# Changes to a helical minibinder against a DUF3060 protein

The target is a DUF3060 domain-containing protein from Pseudomonadota.

Target sequence: MLFNTSFVRAVGVVFAAGVSLHSAAMAQEKGVGAISVTREAIEVSGNGHQRTFPCNGRKAVVEGSDHVITFTGVCASLDVSGGNNSVTVQLAPQGSLTVAGADHKVRWRSTGEPAQDLSGANNQVVKLPVKR

Starting binder: SIEETERKIRNNIRVIRNFEEDIRYLRREIERLKEEAKKSGGEKREELEEQIKEMEELIERLKGIIAKLKVAVAINVVILAILIANQ

Backbone model:
Amino acid sequence: MLFNTSFVRAVGVVFAAGVSLHSAAMAQEKGVGAISVTREAIEVSGNGHQRTFPCNGRKAVVEGSDHVITFTGVCASLDVSGGNNSVTVQLAPQGSLTVAGADHKVRWRSTGEPAQDLSGANNQVVKLPVKR
Amino acid sequence: SIEETERKIRNNIRVIRNFEEDIRYLRREIERLKEEAKKSGGEKREELEEQIKEMEELIERLKGIIAKLKVAVAINVVILAILIANQ
Repeated sequence: MLFNTSFVRAVGVVFAAGVSLHSAAMAQEKGVGAISVTREAIEVSGNGHQRTFPCNGRKAVVEGSDHVITFTGVCASLDVSGGNNSVTVQLAPQGSLTVAGADHKVRWRSTGEPAQDLSGANNQVVKLPVKR
Repeated sequence: SIEETERKIRNNIRVIRNFEEDIRYLRREIERLKEEAKKSGGEKREELEEQIKEMEELIERLKGIIAKLKVAVAINVVILAILIANQ
């Protein structure tokens, strides 16, 4: 529900401002759609964002398509939905990982065993060794 | 389990529905931009046409993802029917 509304709003804002789109194309950042960074959560919506965020124990949400996101530090949880998103994350030992949709690449680390809820098609969810 | 299979189906259908709505929105925006491009010339028209092309390419990628998810839903529905029959 929320990510669909966010995707539509974010895409609409960028394209509805056609003259501003020309200016936005000069702004060097790839991607369209809302990004919300609060004390509680980092939420990425829309299409094609390529970003790195320090997670600092927050909830991480990546929804939409074609994102390439790296979370540094430790996230409490990761929720990836939509399609063709590439996400790298370290999860708290008792955290959680939810993946829904298709063609995701999720590379995750943890010092424990976070809960996993995986669905969809053709997703690559790979646990990596913990870095020192 | 039956509950896990039902949850997978619900999650996939939600993603499908959301992308279908995104495609409807993108199609409306493409039509609006095409109308604006008709009133424009030169560099402005070229910029609008390039934007339209990018939005059309996004629609095709979303349709590809939807197609994969529809297959996954169909498979999980069959699995669910089997699990219920063997209950």

All structures and binding outcomes here are computer predictions, not measurements.

## Round 1: L58A

Leu58, on the binder's second helix, rests against target Asn47. Cutting it back to alanine is expected to reduce affinity greatly. The variant cannot be placed reliably on the target, which suggests that the leucine's bulk helps seat this helix. The starting design remains the parent.

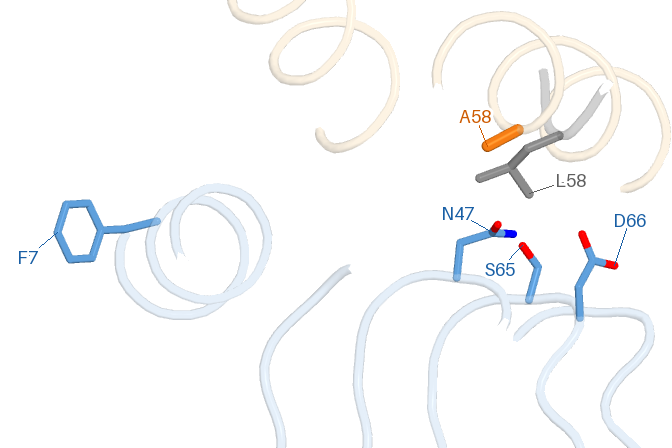
L58A, with the old side chain in gray, the new one in orange, and target Phe7, Asn47, Ser65 and Asp66 in blue. Here and below, any dashes link polar atoms that lie close in one sampled model; a bond that most other predictions lack is treated as absent in the text.

## Round 2: N18D

Asn18, on the binder's first helix, has no consistent target contact. With aspartate here, predicted affinity is lower. The binder shifts, its Asp18 grazing target Phe7 and its Asp22 meeting target Val11. A carboxylate may be a poor neighbour for these nonpolar groups, and the change is dropped.

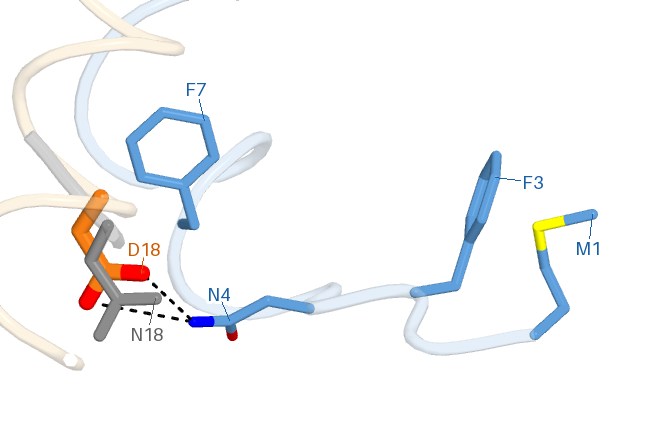
N18D beside target Met1, Phe3, Asn4 and Phe7.

## Round 3: Y25E

Binder Tyr25, also on the first helix and without a regular partner, becomes glutamate. Predicted affinity is about the same, so the parent stays. In a shifted pose, Glu25 brushes target Ser6, Val8 and Arg9 but forms no salt bridge with the arginine, perhaps explaining why the charge adds nothing.

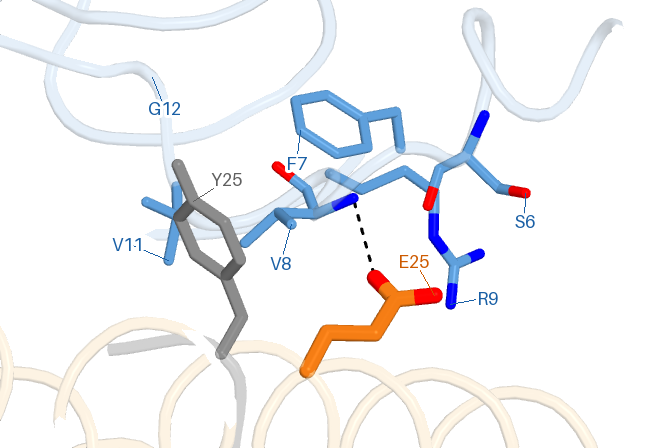
Y25E with target residues including Ser6, Val8 and Arg9.

## Round 4: K8R

Lys8 of the binder's first helix lies against target Ser119. The arginine variant is predicted to bind more weakly and is set aside. Arg8 keeps that contact and adds a hydrogen bond to the backbone of target Leu118, so its contacts do not explain the loss. The accompanying shift in pose may cost more than the bond returns.

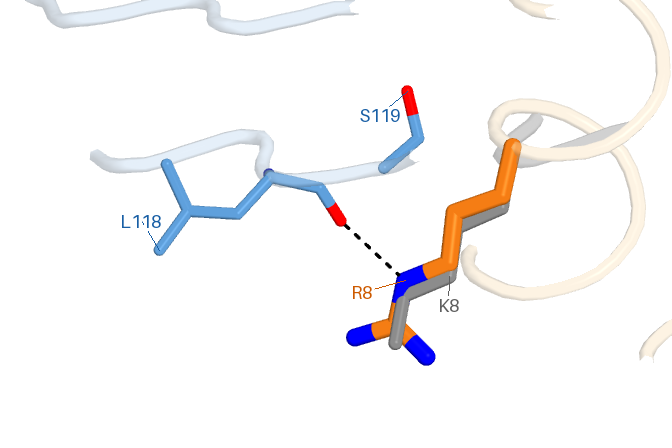
K8R near target Leu118 and Ser119, with the old binder overlaid on the new pose.

## Round 5: R7K

Next door, binder Arg7 forms a salt bridge with Asp117 on a target strand. Substituting lysine is expected to reduce affinity, so arginine stays. Lys7 still pairs with the aspartate, although the binder moves. Charge alone seems insufficient, and arginine's longer reach and flat guanidinium group may offer better geometry.

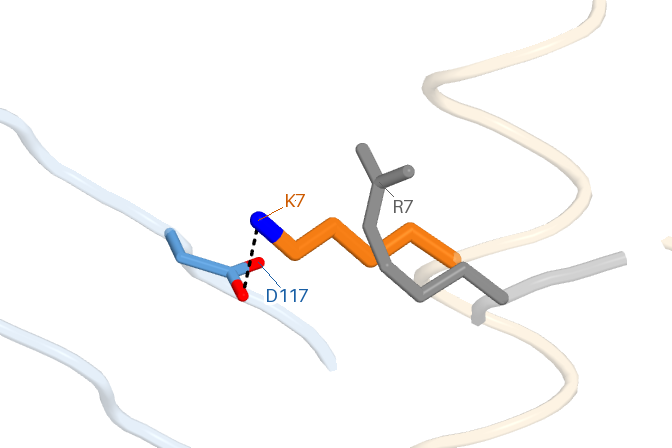
R7K opposite target Asp117.

## Round 6: R61Y

On the second helix, binder Arg61 makes a salt bridge with Asp66 in a target loop. Predicted affinity is far lower with tyrosine, and the parent is retained. No dependable bound arrangement emerges, plausibly because a neutral ring cannot replace a charge pair that anchors the helix.

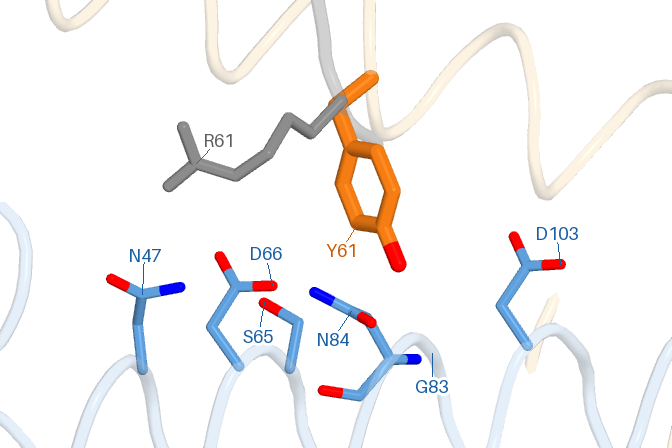
R61Y among target residues including Ser65, Asp66 and Asn84.

## Round 7: I65M

One turn along, binder Ile65, which sits on target Gly83, becomes methionine. This design is predicted to bind more tightly and becomes the parent. The pose adjusts, and Met65 reaches target Ala102 and Asp103 while keeping Gly83. A longer, unbranched side chain can apparently span two neighbouring loops where isoleucine covers only one.

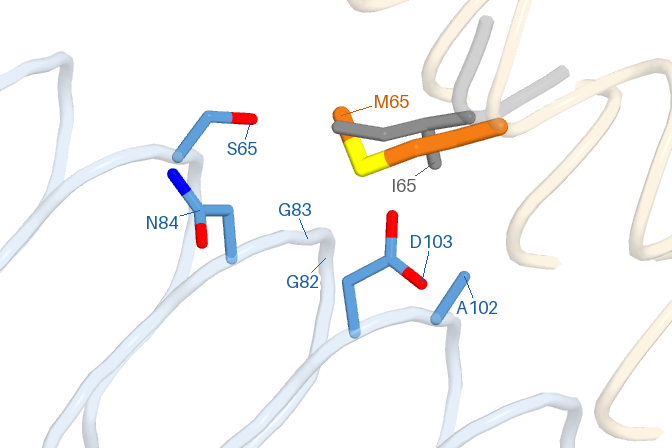
I65M with target residues including Gly83, Ala102 and Asp103.

## Round 8: L62N

Leu62 of the binder's second helix only skims target Ser65. Changing it to asparagine is expected to reduce affinity sharply, and leucine stays. The binder moves, leaving Asn62 without a stable contact. So light a touch hardly explains the loss; the leucine may also support the binder's own helix packing.

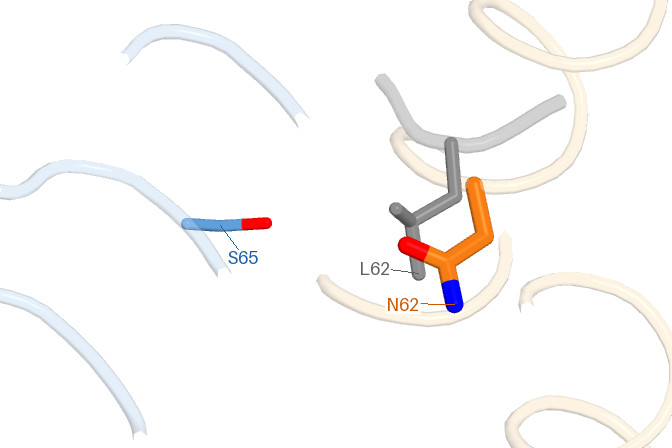
L62N next to target Ser65.

## Round 9: R61G

Glycine now replaces binder Arg61, the partner of target Asp66. The variant is predicted to bind much more weakly and is discarded. The salt bridge disappears, the pose changes, and binder Met65 loses target Asp103. Glycine may also loosen the helix, but the missing charge is what it shares with tyrosine.

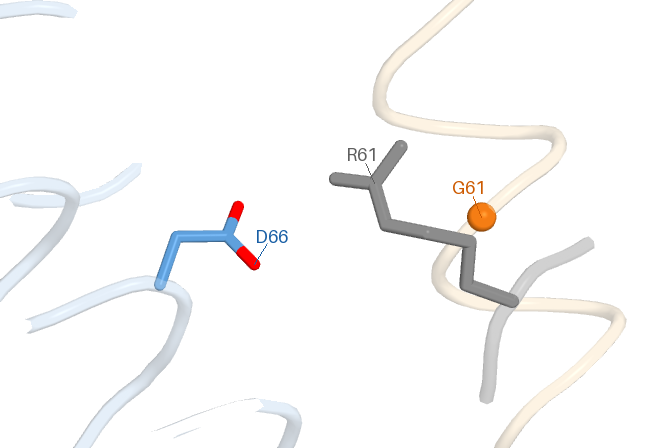
R61G opposite target Asp66.

## Round 10: R61K

Swapping binder Arg61 for lysine keeps a positive charge facing target Asp66. Predicted affinity is lower, so the parent stands. The salt bridge survives in a shifted pose, where binder Tyr25 meets target Gly12 and binder Met55 meets target Phe15. Since lysine costs less than tyrosine or glycine, charge probably matters most here, with arginine's shape contributing too.

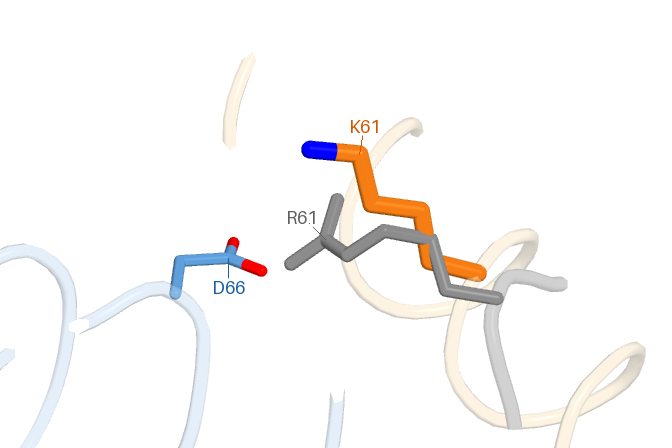
R61K beside target Asp66.

## Round 11: N12S

Asn12 on the binder's first helix hydrogen-bonds to the backbone of target Gly120. Shortening it to serine is expected to enhance affinity, and the change joins I65M in the parent. Ser12 gives up the bond and just grazes the glycine as the binder resettles. A smaller side chain may let the helix fit this loop more comfortably, though the contacts alone do not show why.

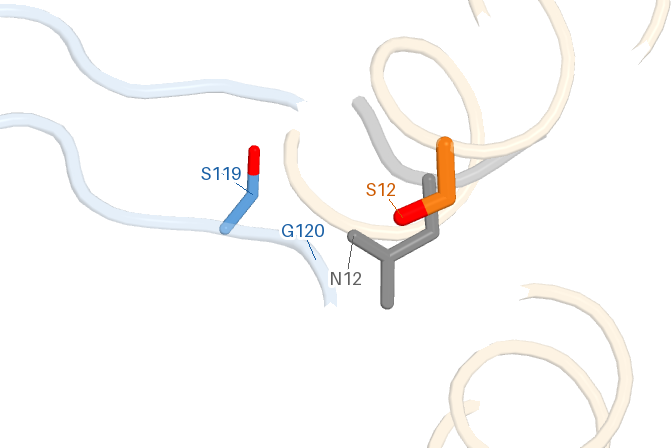
N12S near target Ser119 and Gly120.

## Round 12: M55I

Met55, on the binder's second helix, leans on target Phe15. Isoleucine leaves predicted affinity essentially unchanged and is not adopted. The pose shifts and Ile55 has no lasting partner, suggesting that this contact with the ring is dispensable.

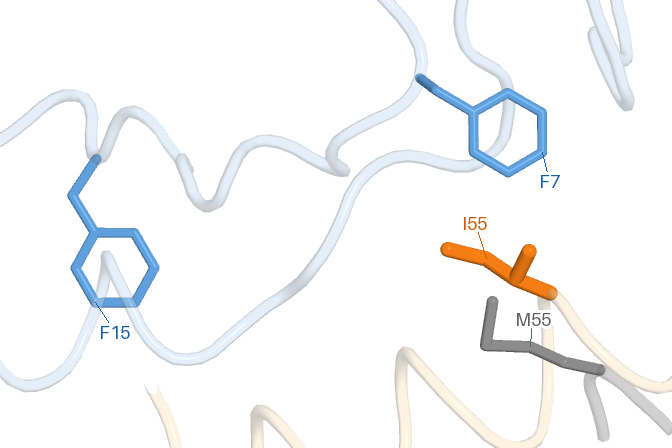
M55I with target Phe7 and Phe15.

## Round 13: L26H and Q51E

Binder Leu26, on the first helix, touches target Val11, while binder Gln51, on the second, touches target Phe15. With histidine and glutamate in their respective places, the design is predicted to bind more tightly, and both are carried forward. His26 lightly meets target Asn47, and Glu51 has no regular contact. These sparser contacts do not account for the gain, and neither change can be credited separately.

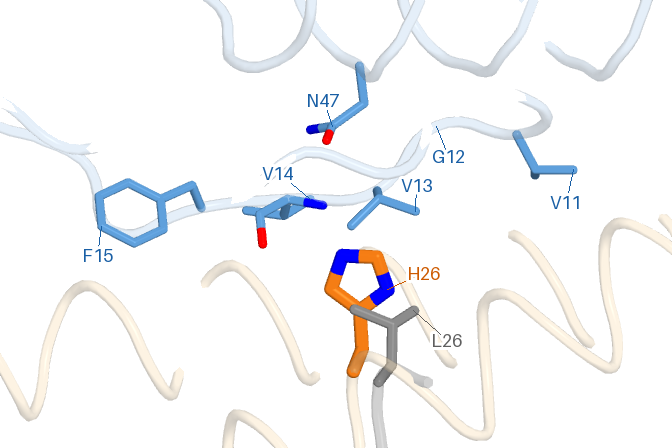
L26H with target residues including Val11, Phe15 and Asn47.

## Round 14: L58A and V77T

Two second-helix changes come together: alanine for binder Leu58, which now brushes target Asn47, Ser65 and Asp66, and threonine for binder Val77, which has no consistent target contact. Predicted affinity is lower, and neither is kept. Neither new residue engages the target. Round 1 makes the lost leucine the likelier cause, although threonine could contribute.

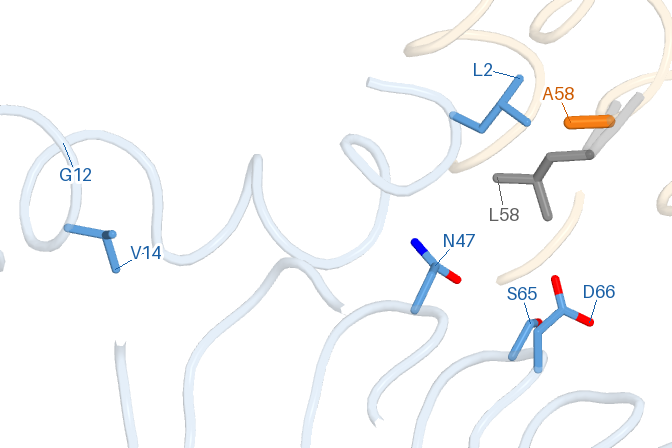
L58A among target residues including Asn47, Ser65 and Asp66.

## Round 15: V15R

Val15 of the binder's first helix nestles against target Gly82, Ala100 and Gly101. Arginine here is expected to reduce affinity severely, so valine stays. The variant has no trustworthy placement on the target. Glycine and alanine allow a close approach that suits a compact nonpolar group and probably leaves no room for a long, charged one.

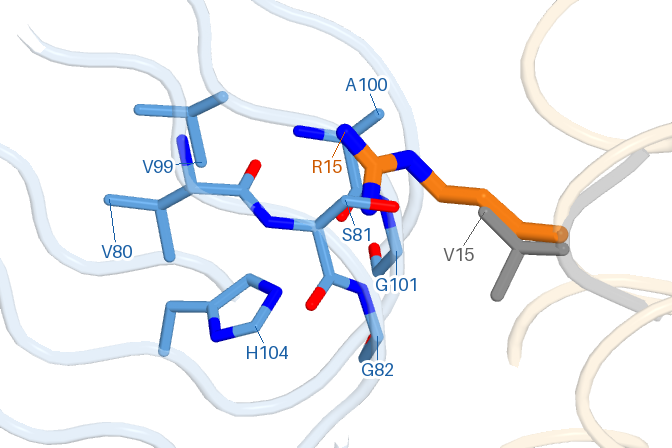
V15R overlaid on the earlier design's pose, with target residues including Gly82, Ala100 and Gly101.

## Round 16: Y25G and E56K

Binder Tyr25, now in glancing contact with target Ser6, becomes glycine, and binder Glu56, without a target partner on the second helix, becomes lysine. Predicted affinity holds about level, and the parent is kept. The pose moves, but neither new residue makes a persistent contact. Together with round 3, this suggests that the tyrosine ring contributes little.

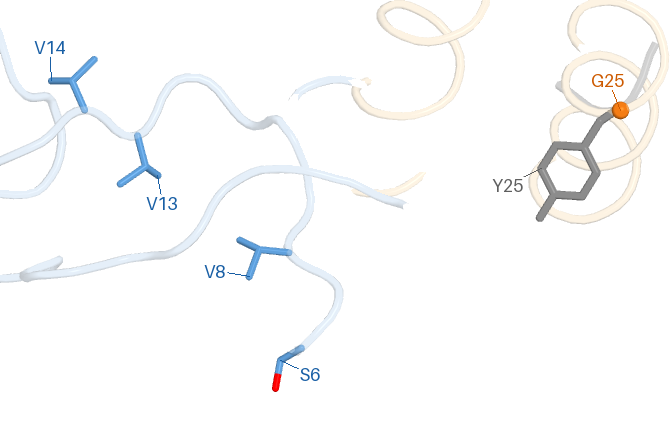
Y25G near target Ser6, Val8, Val13 and Val14.

## Round 17: L58A and K70Q

Alanine again replaces binder Leu58, which lightly touches target Asn47, Ser65 and Asp66, while glutamine replaces binder Lys70, which has no regular contact. The pair is predicted to bind more weakly and is dropped. Neither replacement holds on to the target. Every variant carrying L58A has lower predicted affinity, pointing to the leucine, though the effect of K70Q is not isolated.

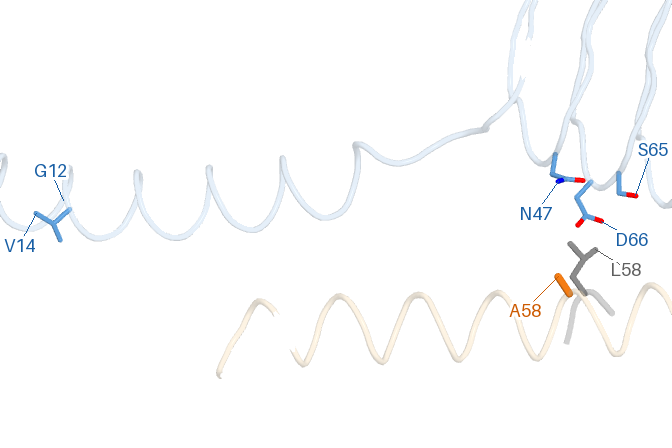
L58A with target Gly12, Val14, Asn47, Ser65 and Asp66.

## Round 18: E47A

Glu47, early in the binder's second helix, makes no sustained contact with the target. Alanine is expected to leave affinity much as it is, and the parent stands. Ala47 is equally unengaged, so the charge here seems to matter little.

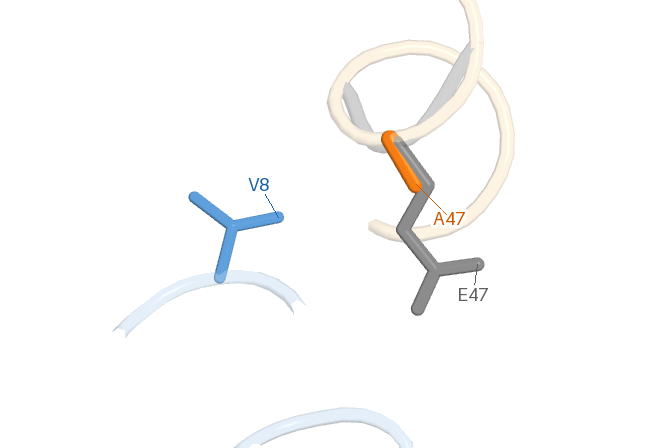
E47A and target Val8, with the old binder superposed on the new pose.

## Round 19: E51M

Binder Glu51, which lacks a stable target partner, becomes methionine. There is no appreciable change in predicted affinity, and glutamate stays. Met51 finds no partner either, suggesting that this position does not specifically need a negative charge.

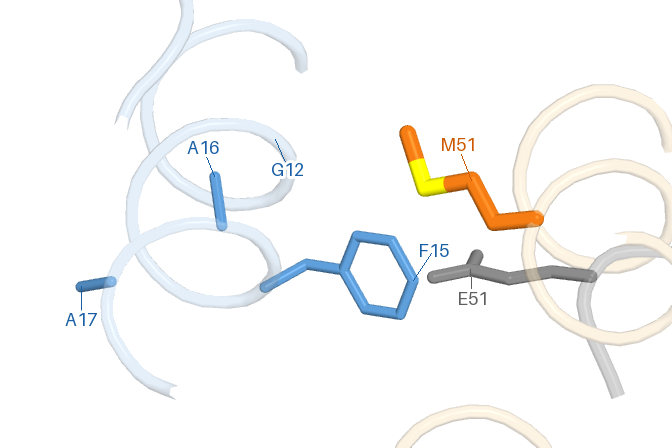
E51M with target Gly12, Phe15, Ala16 and Ala17.

## The design with N12S, L26H, Q51E and I65M

The best design is the parent from round 13. It is predicted to bind far more tightly than the starting binder, and its interface is modelled with confidence.

Final binder: SIEETERKIRNSIRVIRNFEEDIRYHRREIERLKEEAKKSGGEKREELEEEIKEMEELIERLKGMIAKLKVAVAINVVILAILIANQ

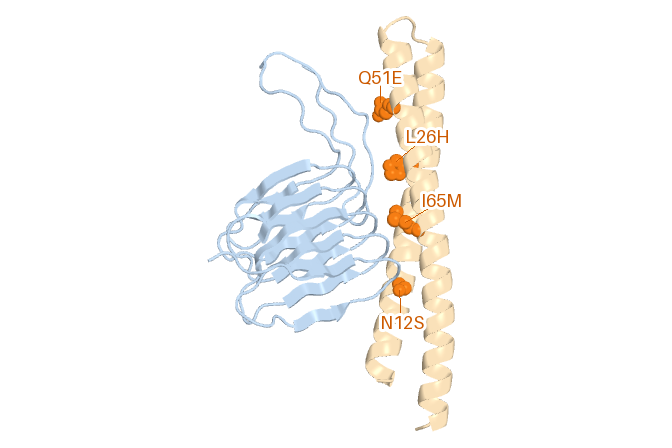
The final complex, with the target in pale blue, the binder in pale orange, and the side chains from N12S, L26H, Q51E and I65M as orange spheres.

## What this target wants from a binder

The predictions favor nonpolar side chains laid over the target's glycine- and alanine-rich surface. From the binder's first helix, compact Val15 covers target Gly82, Ala100 and Gly101, and binder Phe19 also rests on Gly82. From the second, flexible Met65 spans target Gly83, Ala102 and Asp103, while binder Leu69 covers target Gly101, Ala102 and Gly120.

Around this patch, positive binder residues meet target aspartates: Arg7 with Asp117, Arg61 with Asp66, and Lys68 with Asp103. Arginine is preferred to lysine at 7 and 61. Binder Lys8 lies against target Ser119, to which binder Asn11 hydrogen-bonds, and small serine is favored over asparagine at binder position 12. Binder positions 11, 19, 68 and 69 are never varied, so their roles rest on modelled contacts alone.

The predictions argue against a large charged residue at binder position 15, a neutral one at 61, arginine at 8 and aspartate at 18. They also favor keeping binder Leu58 and Leu62, however light their contacts look, whereas contacts with target Val11 and Phe15 appear expendable.